# Designing a minibinder for a surface of methionines and arginines

How can one small protein complement a surface that is both greasy and positively charged? That was the problem posed by this site on the TfoX N-terminal domain-containing protein from Cellulosimicrobium. Its strands and loops displayed methionines and aromatic rings, with arginines scattered among them.

The target sequence was: MAVSQDLADRVRAVLAPRAPFEERTMFGGLAFLVDGRMAVAISGDALMVRVGTGGRTAALERGARPMTMGTRTMAGWVVVDGPRLADTRELDAWVETGLQAARTARPRPPR

The starting design, a 69-residue helical minibinder, was: SNKELFKALIMVDDWEGDYSDALAKGQSGFTLDEFFDYAIKKNNLEDLSKKDKAILKEVFKEEFSPYFD

Predicted complex (target, then binder):
């Protein structure tokens, strides 16, 4: 279950002109964080994309799949399979979606 | 196993409703450990191994510790 380095390089190329970002390797995946929040992540050749709960319906209509763990659906995230990401315009659009969702994610309340 | 842990970590990052719960429960006297147990049950993660839960708890503490004393 190695992370696709081609996909990782392509995600870096989309993010670099748009926002500062941080990478974290964790548990067989590679997460990309913008403003301290995960925007997208790679597992194998699939892209996991933050869309927020308000963006879920539109993302599914765009051909993404729900992101699930066991029986739980992760309402703010979708999965885009590798064949769709061969289209550079699709990749660009999905990474932009995750970037904007991370930027609009609710900040932590102050203590 | 590793895939499920990775998905669980993304879930912690996207626990938007849980920030409101954390604030309320921290103010009502819950410990962070009690809130973690609540969150595990709420998200159907009770089947994770003890080792995997400990890893998830480390990330969870970083995210939610400001709301608890």
């Amino acid at each position: 279950m190695a992370v696709s380095q081609d996909l990782a390089d392509r995600v870096r190329a989309v993010l670099a002109p748009r926002a500062p970002f941080e990478e974290r390797t964790m548990f067989g995946g590679l997460a990309f964080l913008v403003d301290g929040r995960m925007a997208v992540a790679i597992s194998g050749d699939a892209l996991m994309v933050r869309v927020g709960t308000g963006g879920r319906t539109a993302a599914l209509e765009r051909g993404a799949r729900p992101m699930t763990m066991g029986t739980r659906t992760m309402a703010g995230w979708v999965v885009v399979d590798g064949p769709r990401l061969a289209d550079t315009r699709e990749l660009d659009a999905w990474v932009e979606t995750g970037l904007q969702a991370a930027r609009t994610a609710r900040p932590r309340p102050p203590r | 196993s590793n895939k499920e842990l990775f998905k669980a970590l993304i879930m912690v990052d996207d626990w938007e409703g849980d920030y409101s719960d954390a604030l309320a429960k921290g103010q009502s006297g819950f410990t962070l450990d009690e809130f973690f147990d609540y969150a595990i049950k709420k998200n159907n993660l009770e089947d994770l191994s003890k080792k995997d839960k400990a890893i998830l708890k480390e990330v969870f503490k970083e995210e939610f510790s400001p709301y608890f004393d």

Every structure here was computed, and every effect comes from a model's assessment of the predicted interface, not from measurement.

At the outset, the binder's first helix laid Phe6, Leu9, Ile10 and Met11 against nonpolar target residues, while its Asp13 and Asp14 formed salt bridges with target Arg50. Its third helix reached target Phe27 and the tail around target Pro109. Each candidate introduced one or two swaps into the best design so far, which we'll call the reference. Swaps always name binder residues.

## Ala8His

When introduced into this binder, Ala8His was predicted to impair binding. Ala8, in the first helix, had only grazed target Met69, and with histidine the binder could not be placed reliably. Perhaps a ring was too bulky for a spot that accommodated a methyl group. The starting design remained the reference.

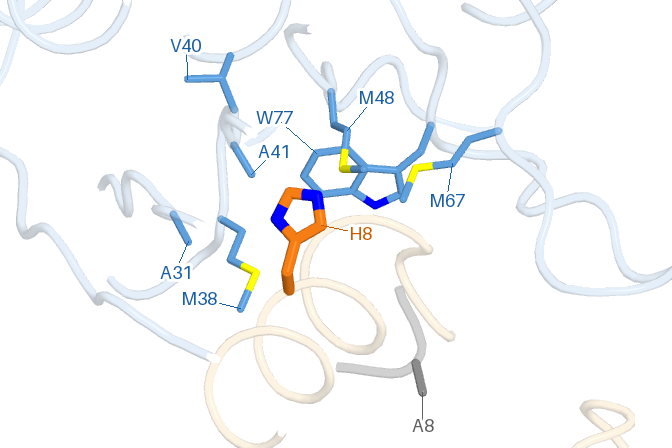
Ala8His is overlaid on the earlier pose, with the old side chain gray, the new one orange, and target residues including Met38, Met48 and Trp77 blue. Each close-up shows one of several predicted models, with close polar atoms joined by dashes; some don't hold up in repeat predictions, and the text doesn't count them.

## Phe6Met/Met11Gln

The predicted affinity conferred by Phe6Met/Met11Gln trailed that of the reference. Binder Phe6 had rested against target Gly29, Ala41 and Met48, and binder Met11 against target Met69, Arg72 and Met74. The candidate's pose was uncertain. Losing a flat ring could have loosened the packing, as could putting a polar amide among methionines. Neither swap was kept.

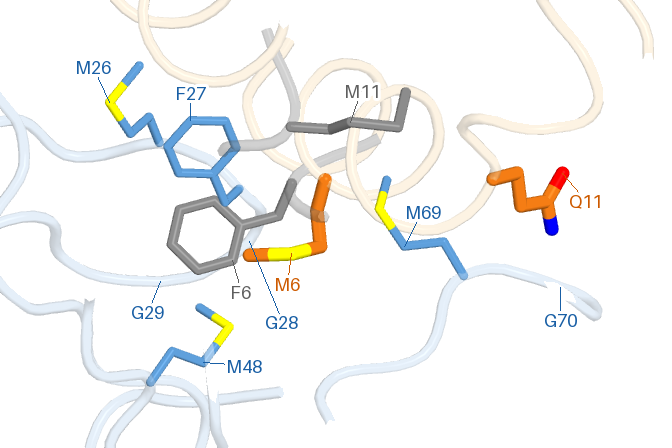
Phe6Met/Met11Gln is shown with target residues including Phe27, Gly29, Met48 and Met69.

## Glu62Gln/Phe64Met

For predicted binding, Glu62Gln/Phe64Met was highly beneficial. Neither of these third-helix residues had made a lasting contact with the target. Afterward, Gln62 brushed target Arg24, Met26 and Phe27, while Met64 stayed out of the interface.

The pose, however, shifted. Binder Leu9 reached target Met38, and binder Glu16 and Asp18 formed salt bridges with target Arg108 and Arg106, respectively, while binder Leu45 left target Met69. The gain may have come from this reseating, though we can't assign it to either swap. Both entered the new reference.

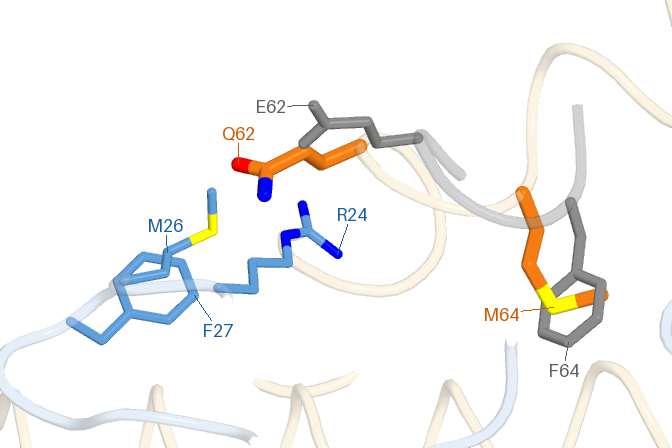
Glu62Gln/Phe64Met is shown with target Arg24, Met26 and Phe27, the old binder overlaid on the new pose.

## Gly17Glu/Asn44Trp

Introducing Gly17Glu/Asn44Trp greatly impaired modelled binding. In the first helix, Gly17 had skimmed target Arg37, Arg106 and Pro107. Glutamate formed salt bridges with target Arg37 and Arg50, met Ala105 and hydrogen-bonded to the Arg106 backbone. In a binder loop, Trp44 leaned on target Arg72, which asparagine had only brushed.

Those contacts sound attractive, but binder Asp18 lost its bridge to target Arg106, and binder Leu56 left target Met69. Glu17 may also have competed for arginines already served by binder Asp13 and Asp14. The pair was dropped.

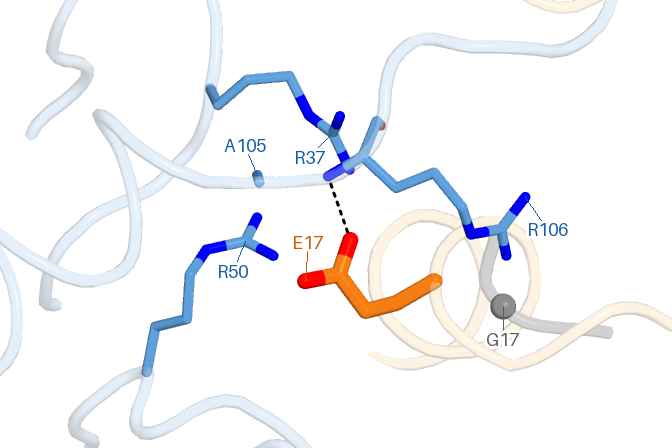
Gly17Glu is shown with target Arg37, Arg50, Ala105 and Arg106, the old binder overlaid on the new pose.

## Phe6Tyr/Asp18Gln

The computed affinity with Phe6Tyr/Asp18Gln fell far below that of the reference. Binder Phe6 had nestled against target Gly29, Leu30, Ala41 and Met48, while binder Asp18 paired with target Arg106. No dependable pose emerged, and the reference stood. Burying a hydroxyl without a partner and removing a salt bridge were both plausible costs.

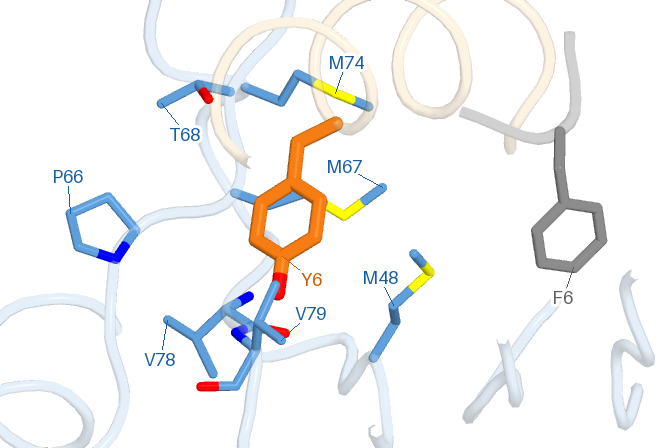
Phe6Tyr is overlaid on the earlier pose, with target residues including Met48, Met67 and Met74.

## Lys3Arg/Asp21Pro

For binding to the target, Lys3Arg/Asp21Pro was predicted to be very harmful. Binder Lys3 had lightly touched target Ser43, and binder Asp21 had lain against target Arg106. The new arrangement could not be resolved. Arginine preserved the charge, whereas proline, lacking a backbone amide hydrogen, may have disturbed the first helix. Neither swap was tested alone or retained.

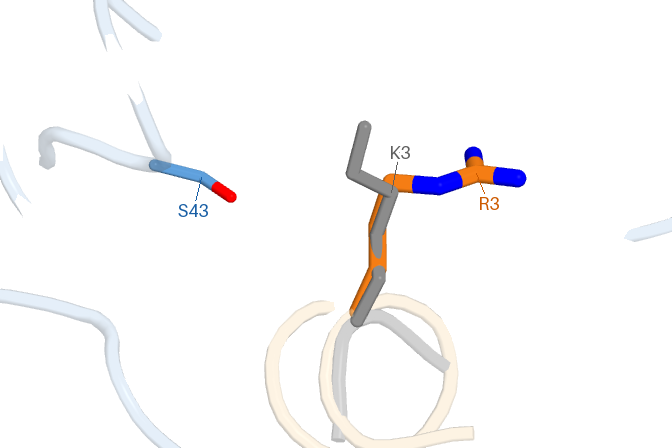
Lys3Arg is shown with target Ser43.

## Asn44His/Val59Leu

Placed in this binder, Asn44His/Val59Leu sharply weakened predicted binding. Binder Asn44 had just reached target Arg72, and Val59, in the third helix, had sat against target Phe27. With no trustworthy pose, we can only speculate that the longer leucine fitted poorly beside that ring, or that histidine unsettled the loop. The reference was unchanged.

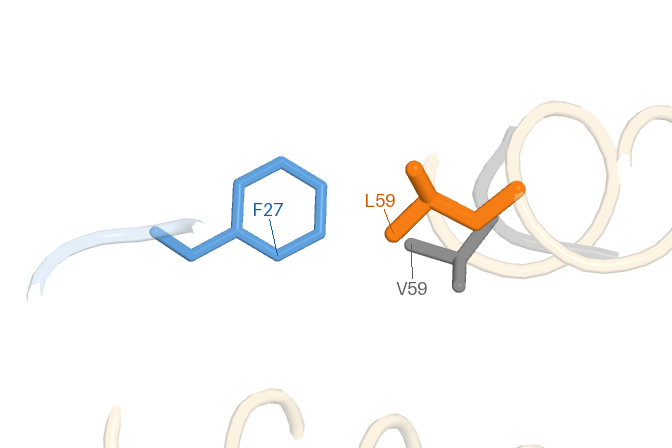
Val59Leu is overlaid on the earlier pose beside target Phe27.

## Leu5Tyr/Glu16Gln

The affinity expected from Leu5Tyr/Glu16Gln exceeded that of the reference. In the first helix, Tyr5 kept leucine's contact with target Phe27. Glu16 had formed salt bridges with target Arg108 and Arg111, whereas Gln16 lay along target Arg108 and Pro109.

How could a design give up salt bridges and improve? Exposed ion pairs often earn little, because water already solvates their charges well. The new packing at either position might have been worth more. Both swaps were carried forward.

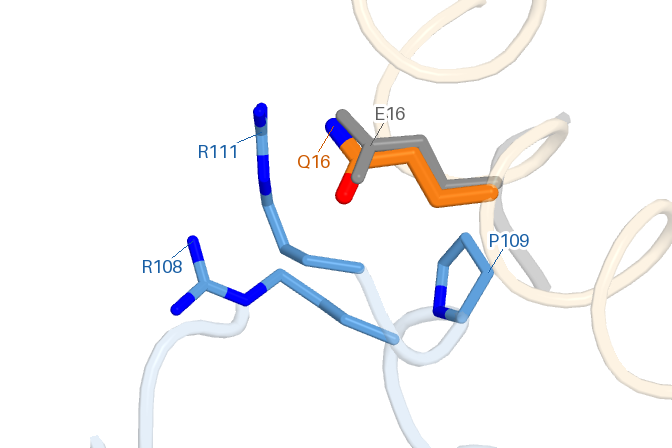
Glu16Gln is shown with target Arg108, Pro109 and Arg111.

## Trp15Phe

For modelled binding, Trp15Phe was beneficial. Neither ring at this first-helix position engaged the target consistently, so direct contacts don't explain the result. Elsewhere, binder Ser20 settled against target Arg106, which lost both its salt bridge with binder Asp18 and its proximity to the like charge of binder Lys42. The smaller ring may have adjusted the binder's internal packing. Phe15 joined the reference.

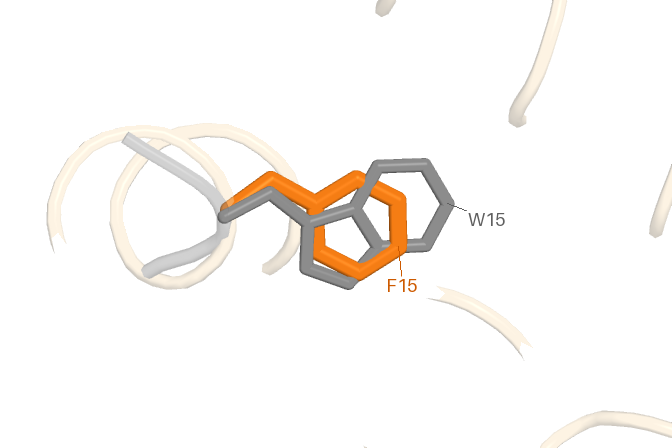
Trp15Phe is shown with no target residue near enough to draw.

## Leu9Phe/Gln16Leu

When introduced together, Leu9Phe/Gln16Leu had essentially no effect on predicted binding. Binder Phe9 retained leucine's contacts with target Met26, Phe27 and Met38 and added Arg24. Binder Leu16 met target Arg108 as well as Pro109, glutamine's partner in this reference, and binder Phe6 reached target Ser43. Extra nonpolar surface was apparently tolerated without reward, and the pair was not adopted.

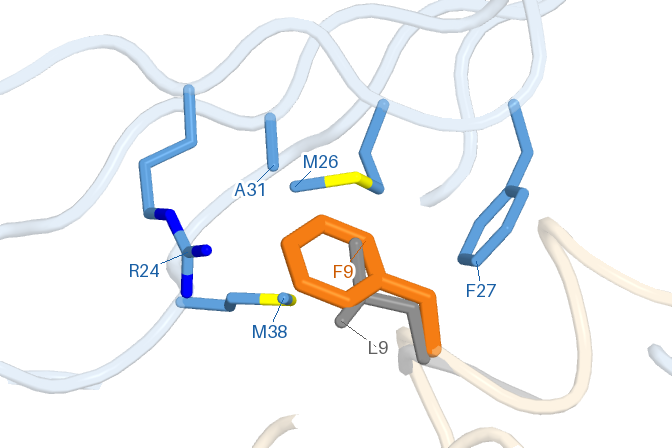
Leu9Phe is shown with target Arg24, Met26, Phe27, Ala31 and Met38.

## Ala8Gly/Met11Arg

The modelled affinity conferred by Ala8Gly/Met11Arg lagged far behind that of the reference. Binder Ala8 had grazed target Met69, and binder Met11 had rested on target Met69 and Met74. The candidate found no convincing pose and was discarded. Glycine may have destabilized the helix, and arginine would have brought a charge to a greasy patch near target Arg72.

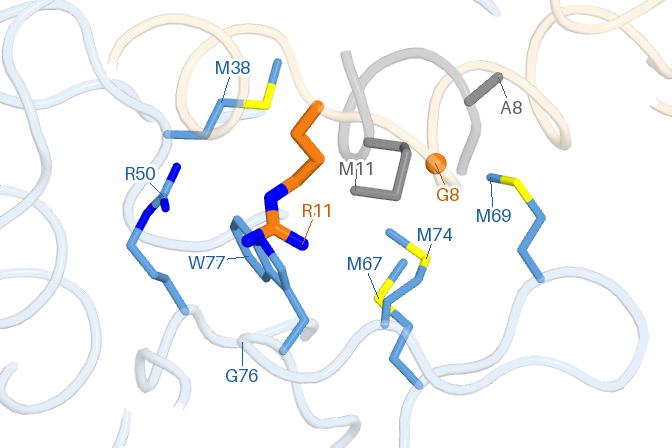
Ala8Gly/Met11Arg is overlaid on the earlier pose, with target residues including Met67, Met69, Met74 and Trp77.

## Phe30Leu/Pro66Glu

For computed binding, Phe30Leu/Pro66Glu was inconsequential. Binder loop position 30 stayed outside the interface. In the third helix, Pro66 had leaned on target Arg111, and glutamate replaced that contact with a salt bridge. Arginine offers both a hydrocarbon stem and a charged tip, so this may have been an even trade. The reference stood.

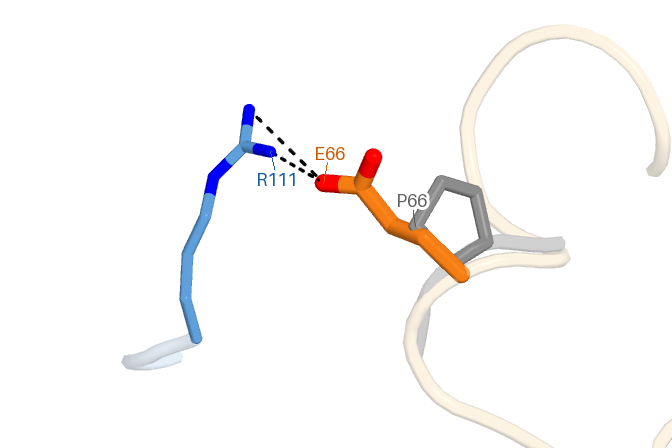
Pro66Glu is shown with target Arg111.

## Ala8Glu/Val59Phe

In this binder, Ala8Glu/Val59Phe was predicted to impair binding severely. Binder Ala8 had bordered target Met69, and binder Val59 had met target Phe27; their replacements could not be located with confidence. A charge beside methionine or an oversized ring could have been responsible. Both positions had figured in earlier losses, though only position 8 had been changed alone. Alanine and valine stayed.

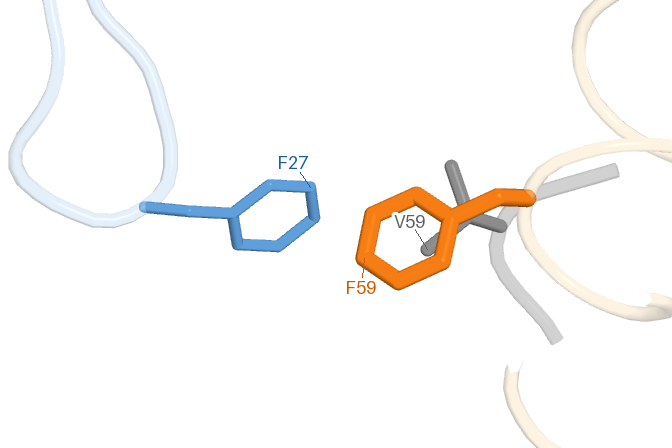
Val59Phe is overlaid on the earlier pose beside target Phe27.

## Asn2Val/Asp52Ala

The predicted affinity with Asn2Val/Asp52Ala fell short of the reference's. Asn2, early in the first helix, had contacted target Phe27, and Asp52, in the third, had skimmed target Gly70. Neither replacement held a contact, and binder Ser20 left target Arg106. New packing of binder Phe6 with target Phe27, and of binder Asp13 with target Arg37, apparently did not compensate. The pair was set aside.

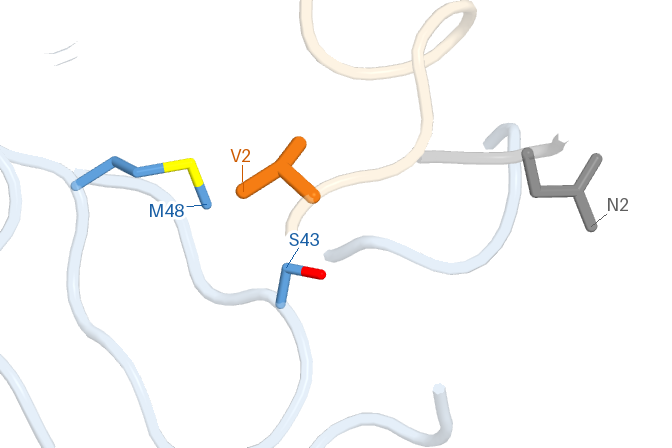
Asn2Val is shown with target Ser43 and Met48, the old binder overlaid on the new pose.

## Tyr5Lys/Gln16Lys

For predicted binding, Tyr5Lys/Gln16Lys made little difference. Binder Lys5 still lay against target Phe27, suggesting that an aromatic ring was not essential there. Binder Lys16 kept the contact with target Pro109 and added Arg108, despite approaching the like charge of target Arg24. Binder Pro66 also gained a backbone hydrogen bond to target Arg111. Lysine's long stem may have supplied enough packing at both positions, but neither swap was kept.

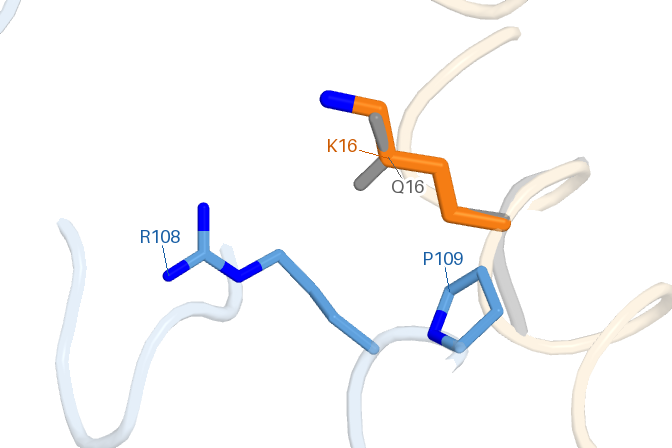
Gln16Lys is shown with target Arg108 and Pro109.

## Asn44Asp/Asp69Asn

Introducing Asn44Asp/Asp69Asn left modelled binding about the same. Where asparagine had only brushed target Arg72, binder Asp44 made a salt bridge and a backbone hydrogen bond. Binder Asp47 lost its own bridge to that arginine, and the binder's terminal residue 69 remained unengaged. The reference held.

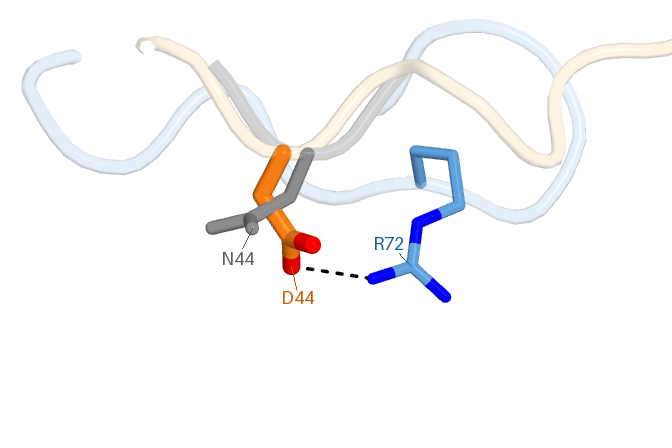
Asn44Asp, from the paired swap, is shown with target Arg72.

## Asn44Asp

The computed affinity conferred by Asn44Asp alone roughly equalled that of the reference. The same bonds to target Arg72 formed, this time without the loss of binder Asp47's bridge. Additional charge pairing at this loop therefore seemed to be worth little, and the swap was not adopted.

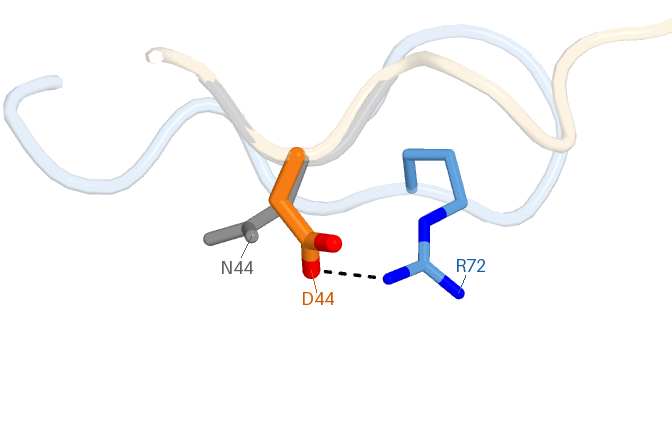
Asn44Asp alone is shown with target Arg72.

## What the predictions favored

The best design carried Leu5Tyr/Trp15Phe/Glu16Gln/Glu62Gln/Phe64Met. Its interface was confidently modelled, and its predicted binding was far better than the starting design's.

Its sequence was: SNKEYFKALIMVDDFQGDYSDALAKGQSGFTLDEFFDYAIKKNNLEDLSKKDKAILKEVFKQEMSPYFD

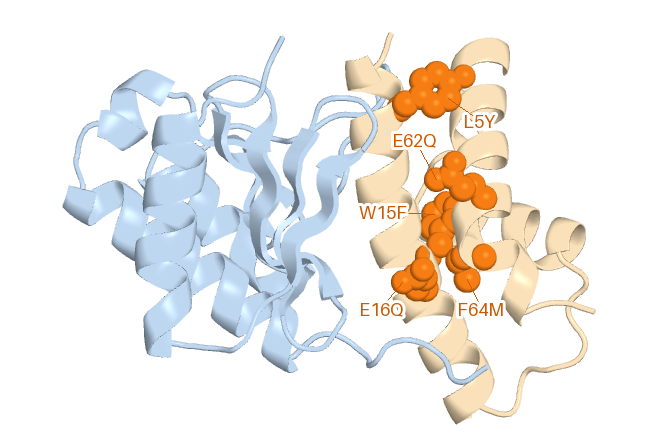
The whole final complex is shown with the target pale blue, the binder pale orange, and side chains that differ from the start as orange spheres.

So what did this target want? The predictions favored a nonpolar face on the first helix: Phe6 against target Ala41 and Met48, leucine or phenylalanine at position 9 against target Met26 and Phe27, and Ile10 and Met11 among the target's methionines. Alongside, binder Asp13 paired with target Arg37 and Arg50, and binder Asp14 with target Arg50 and Trp77. Binder positions 10, 13 and 14 were never varied, so their importance was inferred from contacts alone.

Around that core, the favored binder set Val59 against target Phe27, and Tyr19 and Tyr67 against target Pro109. Binder position 5 accepted tyrosine or lysine, and position 16 glutamine, leucine or lysine. Phe15 and the Gln62/Met64 pair helped with little or no direct contact, so supporting positions deserve attention too.

The predictions disfavored replacing binder Ala8 and, on the evidence of paired swaps only, altering Phe6, making position 11 polar, enlarging Val59 or putting proline in the first helix. Nor did they reward adding an acid for every nearby arginine. They favored preserving the snug nonpolar face, with the existing aspartates beside it.